# Design review: a nanobody against a flagellar basal-body/hook protein

The target is a flagellar basal-body/hook protein C-terminal domain-containing protein from Alphaproteobacteria.

Target sequence: MKIVTTALSGLMANQQRLETSAQNIVNANSTGNRDTVFQPQRTVLSPAPNGSGVVALTSPVSPASFPAFQPDSPNADEAGLVETPNVSLIGEIVEMKSAEASYKASLRLLETAQDLSEQLLDTGDRDERG

Starting nanobody, numbered sequentially along the chain: EVQLVESGGGVVQPGGSLRLSCAASGFTISSYFMYWYRQAAGIERELIASISDSGIILYVDSVKGRFTISRDNSENTMYLQMNSLRAEDTGLYYCASLDTDLADLANAELYWGQGTLVTVSS

Predicted starting complex, target first:
């Protein structure tokens, strides 16, 4: 029971990490002004308050954006500056690969727990015979 | 040269279905993270679904149970099956790919298709 709950929490939490990273990536090369620029998010994992598994905590990245010199941009201000999101594509790729590895580990844990439960409840092995 | 070409968009009534295709060339889709995004007018691009290079599939909550992502490696094509369509699903649907080769992260790029328009009208 605790093993299944822990595995499910890991799947959900790491799915949130993957979603957050995918959303940051799609907007990494966008530009805007301070009112319109994409606000990137960061998801971190924390131990669940009930002691079983993890929870995902998602919060805005600070600073949200940096000025960049792009005087030909329609988003440029009088000084030729736009706002670009504070997103590192390299950092997001590393985050996605890490989140995927953790997701797979939780999935294997869930599959192992389910297999064990089936063996304990099964009063006879099933072999399929043609 | 990397290219992504979406197709399958069209006009459909609410409750209807469409199947989108994303044909890729210049890379092998099973080696990349592949995404479906959509964009309605005046809104940022919204992640819809993804499939990782190892086959992990992700859907956002708004489409779970209605949309199914898949890929056909022999045709180098990704699909999005969209069922039970709603007016809020109207938008331009893009596929995207990301080379996540850790050996060459400095050259990582996100590639986009041109998009295919989906209109759900009553």
């Amino acid at each position: 029971m605790k093993i299944v709950t822990t595995a499910l929490s890991g799947l959900m939490a790491n799915q949130q990490r993957l979603e957050t990273s995918a959303q940051n990536i799609v907007n990494a090369n966008s530009t805007g002004n301070r009112d319109t620029v994409f606000q990137p998010q960061r998801t971190v994992l924390s131990p669940a308050p009930n002691g079983s598994g993890v929870v995902a905590l998602t919060s805005p990245v600070s600073p949200a954006s940096f000025p960049a010199f792009q005087p030909d941009s329609p988003n440029a201000d009088e000084a030729g500056l736009v706002e670009t999101p504070n997103v590192s594509l390299i950092g997001e790729i590393v985050e996605m690969k890490s989140a995927e590895a953790s997701y797979k580990a939780s999935l294997r844990l869930l599959e192992t727990a389910q297999d064990l439960s089936e063996q304990l409840l099964d009063t006879g092995d099933r072999d399929e015979r043609g | 040269e990397v290219q992504l070409v979406e197709s399958g968009g069209g006009v459909v009534q609410p409750g209807g279905s469409l199947r989108l295709s994303c044909a890729a060339s210049g890379f092998t889709i099973s080696s990349y993270f592949m995404y479906w995004y959509r964009q309605a007018a005046g809104i940022e691009r919204e992640l819809i679904a993804s499939i990782s290079d190892s086959g992990i599939i992700l859907y956002v909550d708004s489409v779970k149970g209605r949309f199914t992502i898949s890929r056909d490696n022999s045709e180098n094509t990704m699909y999005l099956q969209m069922n039970s369509l709603r007016a809020e699903d109207t938008g331009l649907y893009y596929c995207a790919s990301l080379d996540t080769d850790l050996a060459d992260l400095a050259n990582a790029e996100l590639y986009w298709g041109q998009g295919t328009l989906v209109t759900v009208s009553s």

All structures and binding outcomes here are computed predictions, with no measured affinities behind them.

## 1. F33→L/E109→W

If F33→L/E109→W is made in the starting nanobody, binding is likely to be poorer. In CDR1, F33 lies against target M96 and K97, whereas leucine reaches only M96. In CDR3, E109 grazes target L89, and tryptophan finds no lasting partner. The pair appears to give up packing without gaining any, and the start remains the working design.

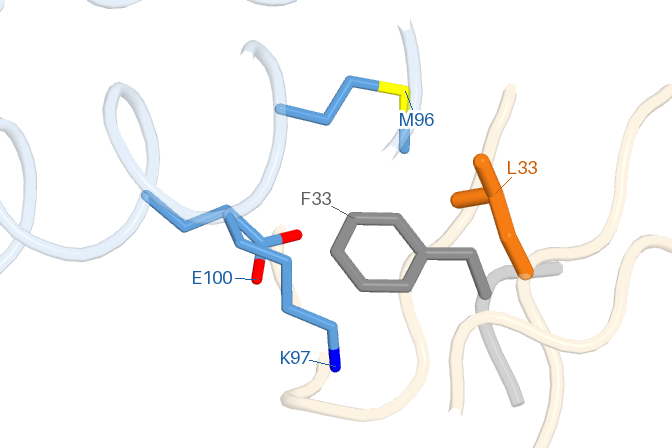
F33→L beside target M96, K97 and E100, with the old side chain gray, the new one orange and target residues blue. These views use one predicted model apiece and draw its polar contacts as dashes; a bond that most other predictions lack is treated as absent in the text.

## 2. F33→D/S54→T

Relative to the working design, F33→D/S54→T greatly weakens the predicted association. Beforehand, F33 covers target M96 and K97, and S54 in CDR2 hydrogen-bonds to target E100 and K104. The variant cannot be placed reliably, so its contacts are unknown. Burying a carboxylate against methionine is a plausible cost, though threonine may also contribute.

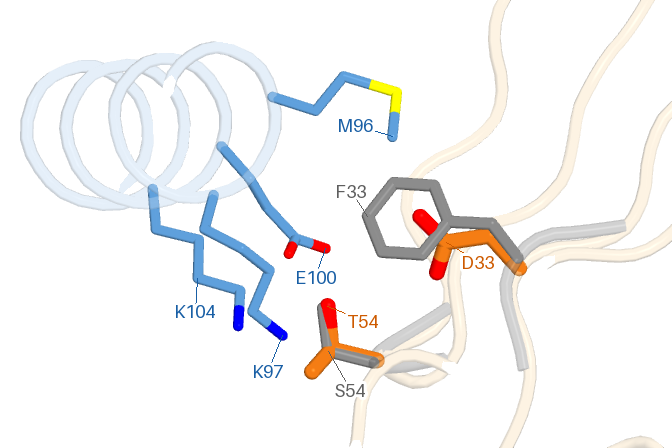
F33→D/S54→T laid onto the earlier design's pose, near target M96, K97, E100 and K104.

## 3. Y35→D/L105→I

Swap in Y35→D/L105→I and the nanobody is expected to be a much weaker binder. Y35 in CDR1 rests on target A22, and L105 in CDR3 on target I90 and I93. No dependable pose emerges for the variant. Trading a ring for a charge at a nonpolar site looks more disruptive than exchanging leucine for its isomer.

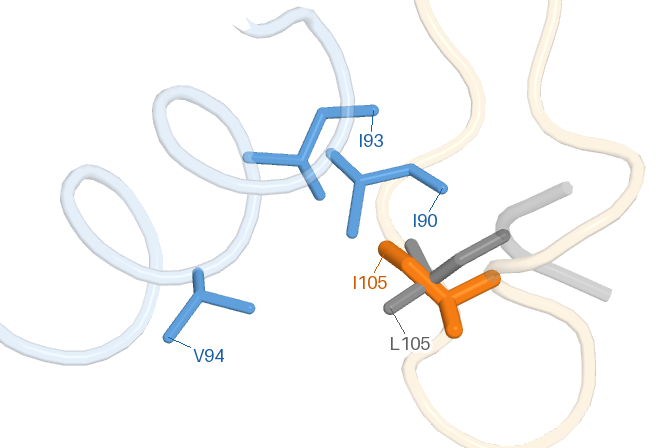
L105→I with target I90, I93 and V94.

## 4. T100→Y/L110→W

With T100→Y/L110→W, binding is likely to be poorer. Both CDR3 side chains reach further: Y100 adds target M96 to threonine's contacts with I93 and K97, and W110 adds target V26 to leucine's contact with I25. The broader contact does not explain the loss.

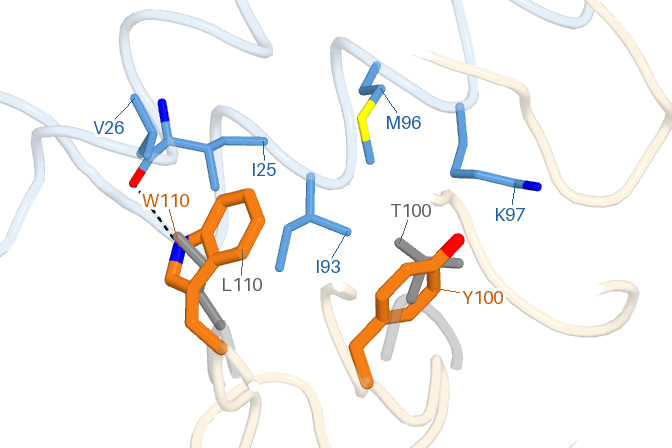
T100→Y/L110→W with target I25, V26, I93, M96 and K97.

## 5. L98→M/L110→A

Compared with the working design, L98→M/L110→A sharply weakens the modelled association. These CDR3 leucines meet at target I25, and L98 also touches target I93. The variant's placement is uncertain. Alanine may leave a gap in this hydrophobic cluster, and flexible methionine may fill its place less firmly.

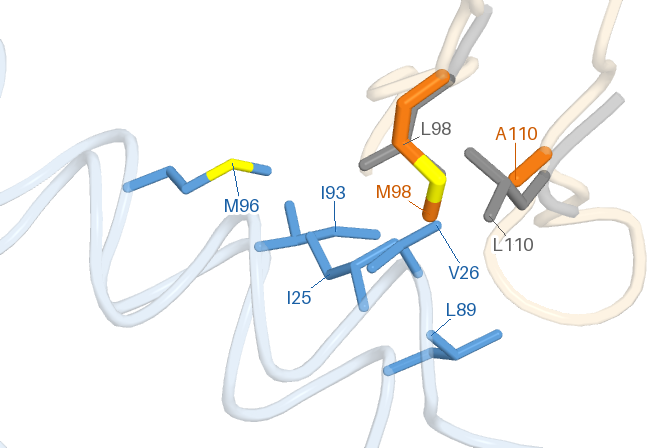
L98→M/L110→A with target I25, V26, L89, I93 and M96.

## 6. F33→V/S54→N

Swap in F33→V/S54→N and predicted binding ends up far weaker. No trustworthy structure shows what becomes of the packing of F33 on target M96 and K97, or the hydrogen bonds from S54 to target E100 and K104. Valine may be too short, and asparagine may not reproduce serine's bonding geometry.

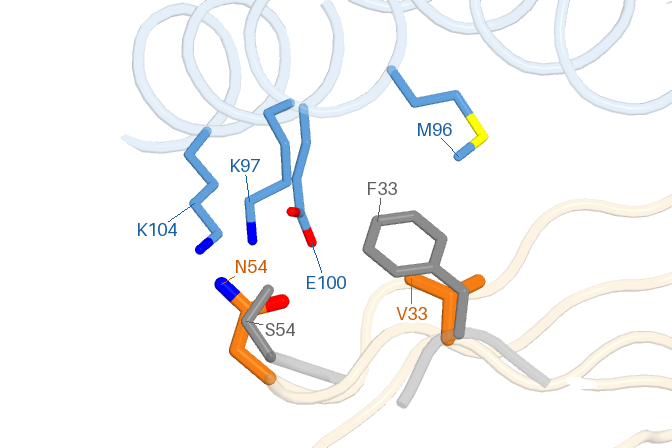
F33→V/S54→N laid onto the earlier design's pose, near target M96, K97, E100 and K104.

## 7. L105→I/A106→M

If L105→I/A106→M is made, binding is likely to be comparable. I105 keeps leucine's contacts with target I90 and I93, and M106 reaches target I90 where alanine has no steady partner. Neither is carried forward. The tolerance of I105 here suggests that Y35→D is the main liability in variant 3.

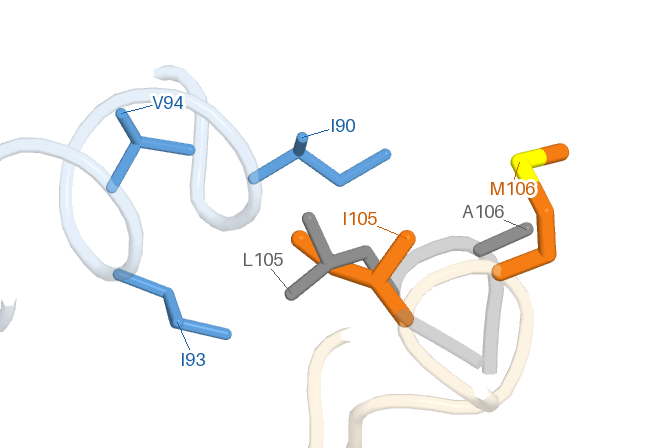
L105→I/A106→M with target I90, I93 and V94.

## 8. S52→F/L58→I

Relative to the working design, S52→F/L58→I strengthens the predicted association. In CDR2, S52 hydrogen-bonds to target E100; phenylalanine instead packs against both E100 and L18. I58 retains leucine's contacts with target Q15, L18 and E19. In the framework, R45 gains a hydrogen bond to the target V26 backbone, and W112 meets target N29. Covering nonpolar surface may be worth more than serine's hydrogen bond, although the substitutions are not separated. Both enter the working design.

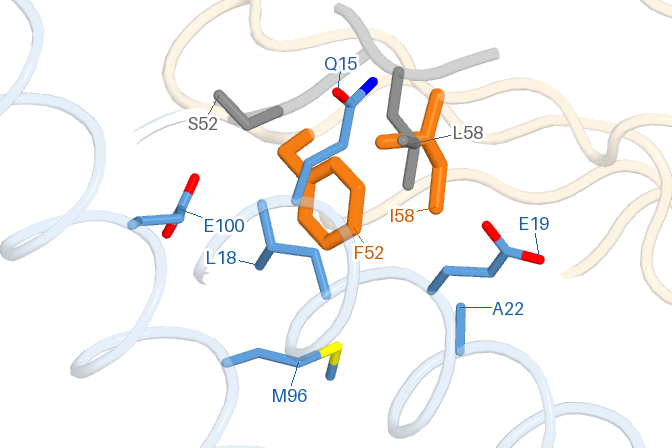
S52→F/L58→I with target Q15, L18, E19, A22, M96 and E100.

## 9. L98→F/D99→T

Swap in L98→F/D99→T and the nanobody is predicted to bind much more weakly. F98 adds target L89 and M96 to leucine's contacts with I25 and I93, while binder position 99 only brushes I93 either way. Despite gains at binder Y37 and L102, Y35 and R45 lose their interactions with target V26, and E44 leaves target F38. The larger ring may lever that side of the nanobody away.

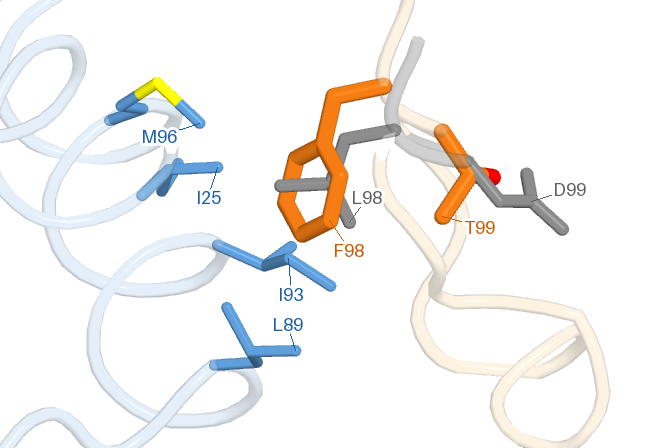
L98→F/D99→T with target I25, L89, I93 and M96.

## 10. F52→W/L98→V

With F52→W/L98→V, binding is likely to be poorer. Tryptophan touches target L18 and E100 just as phenylalanine does, while nearby binder I56 loses E100. V98 keeps target I93 but no longer reaches I25. Crowding in CDR2, a gap in CDR3, or both could account for the decline.

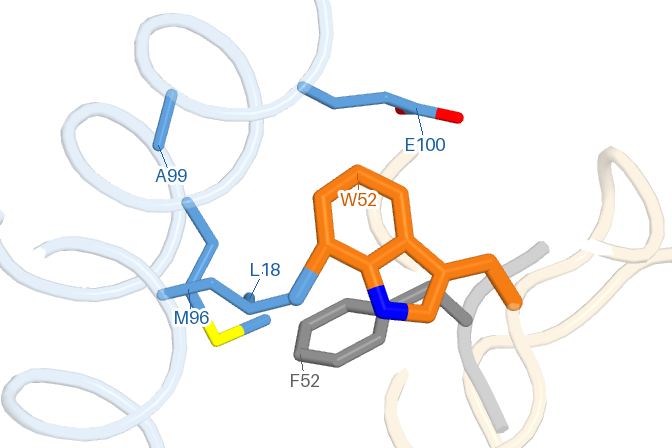
F52→W with target L18, M96, A99 and E100.

## 11. F33→R/S54→D

Against the working design, F33→R/S54→D greatly weakens the computed association. Beforehand, F33 sits against target M96, K97 and E100, and S54 hydrogen-bonds to E100. The variant has no reliable pose. Charge repulsion is a reasonable suspect, since arginine would lie near target K97 and aspartate near target E100.

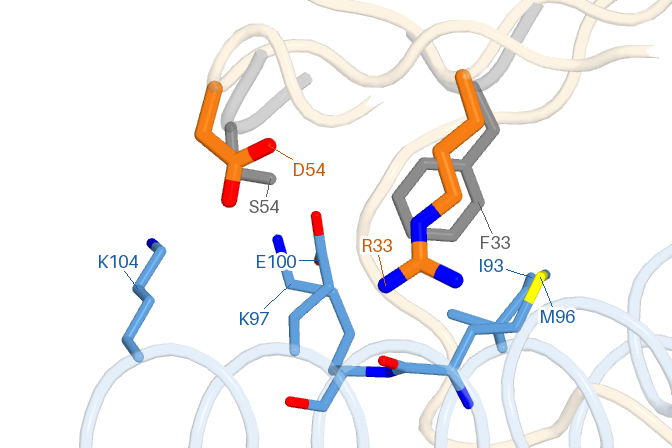
F33→R/S54→D laid onto the earlier design's pose, near target I93, M96, K97, E100 and K104.

## 12. F52→L/A108→K

Swap in F52→L/A108→K and the nanobody is expected to be a stronger binder. L52 keeps the ring's contacts with target L18 and E100 and adds M96. In CDR3, A108 only skims target L89 and I93, whereas K108 lies against I90 and I93, presumably using its long hydrocarbon stem. Binder L102 takes over from L105 on target I93, and S54 gains packing on target E100. Either substitution could improve the nonpolar fit, and both are carried forward.

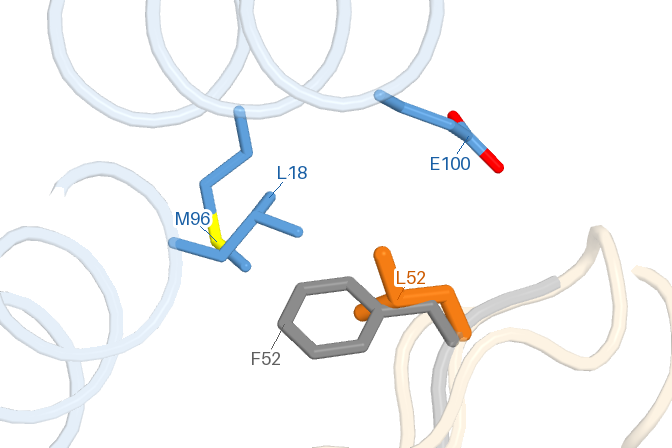
F52→L with target L18, M96 and E100.

## 13. Y35→R/I56→V

If Y35→R/I56→V is made, binding is likely to be far poorer. In the working design, Y35 covers target A22, I25 and V26, and I56 in CDR2 leans on target Y103 and K104. The variant cannot be positioned with confidence. Arginine probably suits the nonpolar patch badly, and the shorter valine may also sacrifice packing.

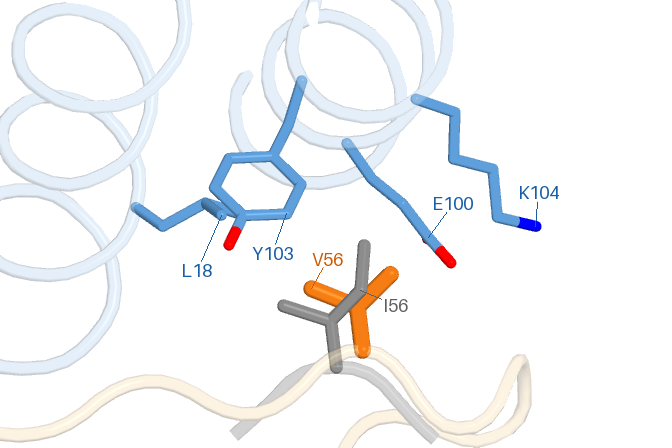
I56→V with target L18, E100, Y103 and K104.

## 14. L52→S/I58→L

Relative to the working design, L52→S/I58→L, which restores two starting residues, greatly weakens the predicted association. S52 recovers its hydrogen bond to target E100 but gives up leucine's packing on L18, M96 and E100. L58 adds target Q15 to L18 and E19. Binder S54 and L102 gain contacts, but Y35 loses target I25, and R45 loses hydrogen bonds to target V26 and N27. As in variant 8, a hydrophobic residue at binder position 52 seems to go with a better-seated framework.

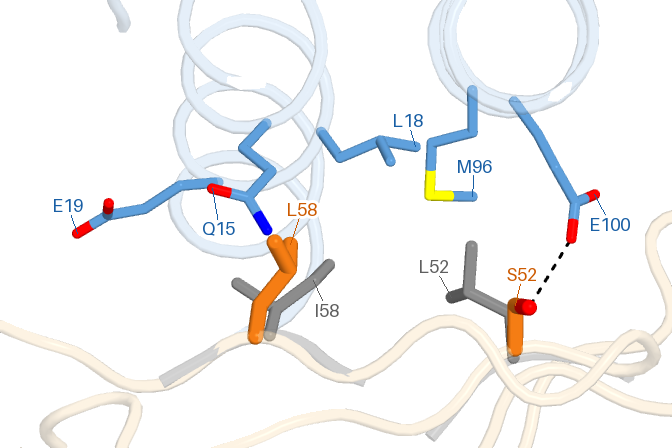
L52→S/I58→L with target Q15, L18, E19, M96 and E100.

## 15. Y35→F/I58→Y

Swap in Y35→F/I58→Y and the nanobody is predicted to bind much like the working design. F35 keeps target A22, I25 and V26 and adds M96, suggesting that the ring matters more than the hydroxyl. Y58 trades target L18 for Q15 and adds a hydrogen bond to E19, while binder S54 loses its packing on target E100. Neither substitution is kept.

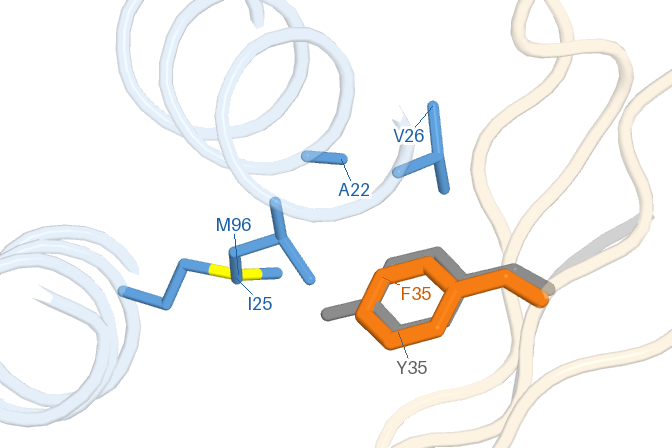
Y35→F with target A22, I25, V26 and M96.

## 16. F33→I/Y35→K

With F33→I/Y35→K, binding is likely to be far poorer. I33 touches target M96 as phenylalanine does, but K35 keeps only V26 from the target's A22, I25 and V26 patch. The pose shifts: binder I56, T100 and L102 find new contacts, while Y37 leaves target V26 and R45 loses hydrogen bonds to target V26 and N27. A charge at binder position 35 again accompanies a large loss, making lysine the likelier cause.

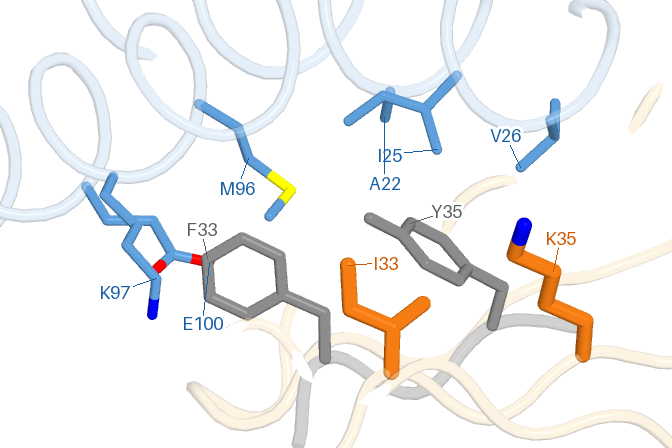
F33→I/Y35→K with target A22, I25, V26, M96, K97 and E100.

## 17. F33→Y/T100→P

Compared with the working design, F33→Y/T100→P strengthens the modelled association. Y33 preserves the aromatic contact with target M96. T100 rests on target I93, whereas P100 hydrogen-bonds through its backbone to target K97, which binder L102 now also touches. In exchange, D53 loses its salt bridge to target K97, and L52 and S54 lose packing on target L18 and E100, respectively. Proline may hold CDR3 in a favorable shape, but its share cannot be separated from tyrosine's. Both join the working design.

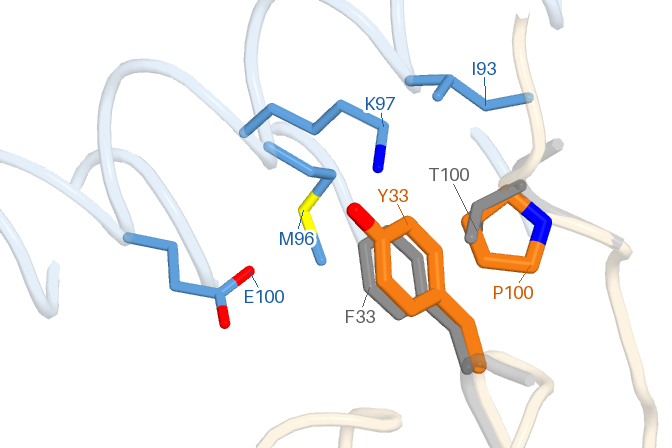
F33→Y/T100→P with target I93, M96, K97 and E100.

## 18. I58→L/D99→L

Swap in I58→L/D99→L and predicted binding stays about level with the working design. L58 keeps target L18 but drops E19, and L99, like aspartate, hardly reaches target I93. Binder P100 loses its hydrogen bond to target K97 at no evident net cost. The pair is not adopted, but the tolerance of L58 points to L52→S as the main problem in variant 14.

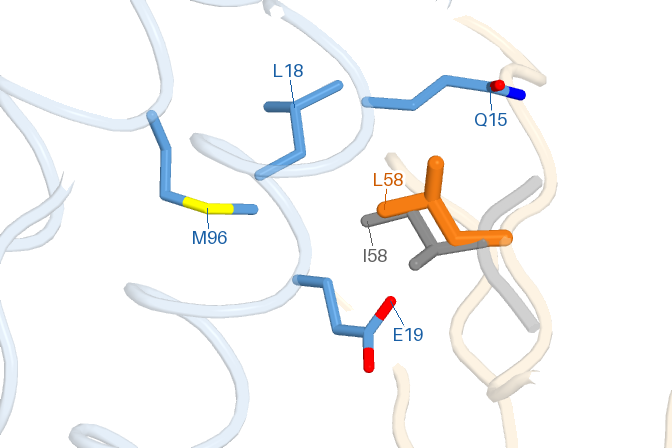
I58→L with target Q15, L18, E19 and M96.

## The final design

The best design is variant 17, which differs from the start by F33→Y/S52→L/L58→I/T100→P/A108→K. It is predicted to bind far better than the starting nanobody, and its interface is modelled with confidence.

Final sequence: EVQLVESGGGVVQPGGSLRLSCAASGFTISSYYMYWYRQAAGIERELIASILDSGIIIYVDSVKGRFTISRDNSENTMYLQMNSLRAEDTGLYYCASLDPDLADLANKELYWGQGTLVTVSS

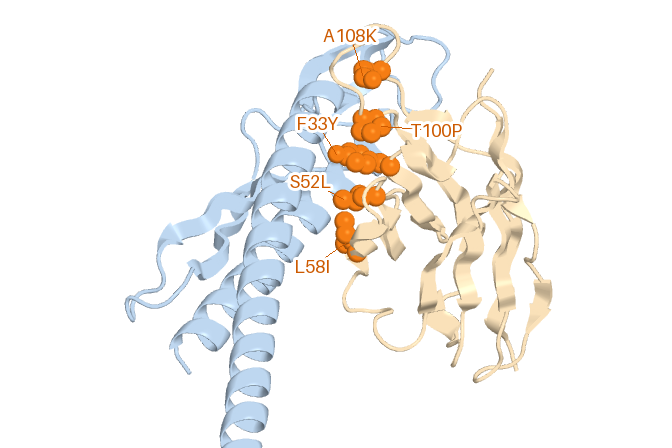
The whole final complex, with the target pale blue, the binder pale orange and side chains that differ from the start as orange spheres.

## What this target wants from a binder

The predictions favor well-fitted hydrophobic side chains on the target's helices, bordered by polar contacts. Because substitutions come in pairs, preferences at single positions are inferences.

In CDR1, they favor aromatic rings: tyrosine or phenylalanine at 33 against target M96, and at 35 over target A22, I25 and V26. The framework extends this patch, with Y37 and L47 on target V26 and R45 hydrogen-bonding to target V26, N27 and N29.

In CDR2, they favor leucine at 52 near target M96, serine at 54 bonding to target E100, and isoleucine at 56 against target Y103 and K104. Position 58 appears to accept isoleucine, leucine or tyrosine.

In CDR3, they favor leucines at 98 and 110 around target I25, proline at 100 beside target K97, and the aliphatic parts of L102, L105 and K108 across target I90 and I93.

The predictions argue against charges at binder positions 33 and 35, losing the ring at 33, returning to serine at 52, and resizing the leucines at 98 and 110. Extra bulk deserves caution even when it touches more of the target, especially if it loosens the framework's hold around target V26.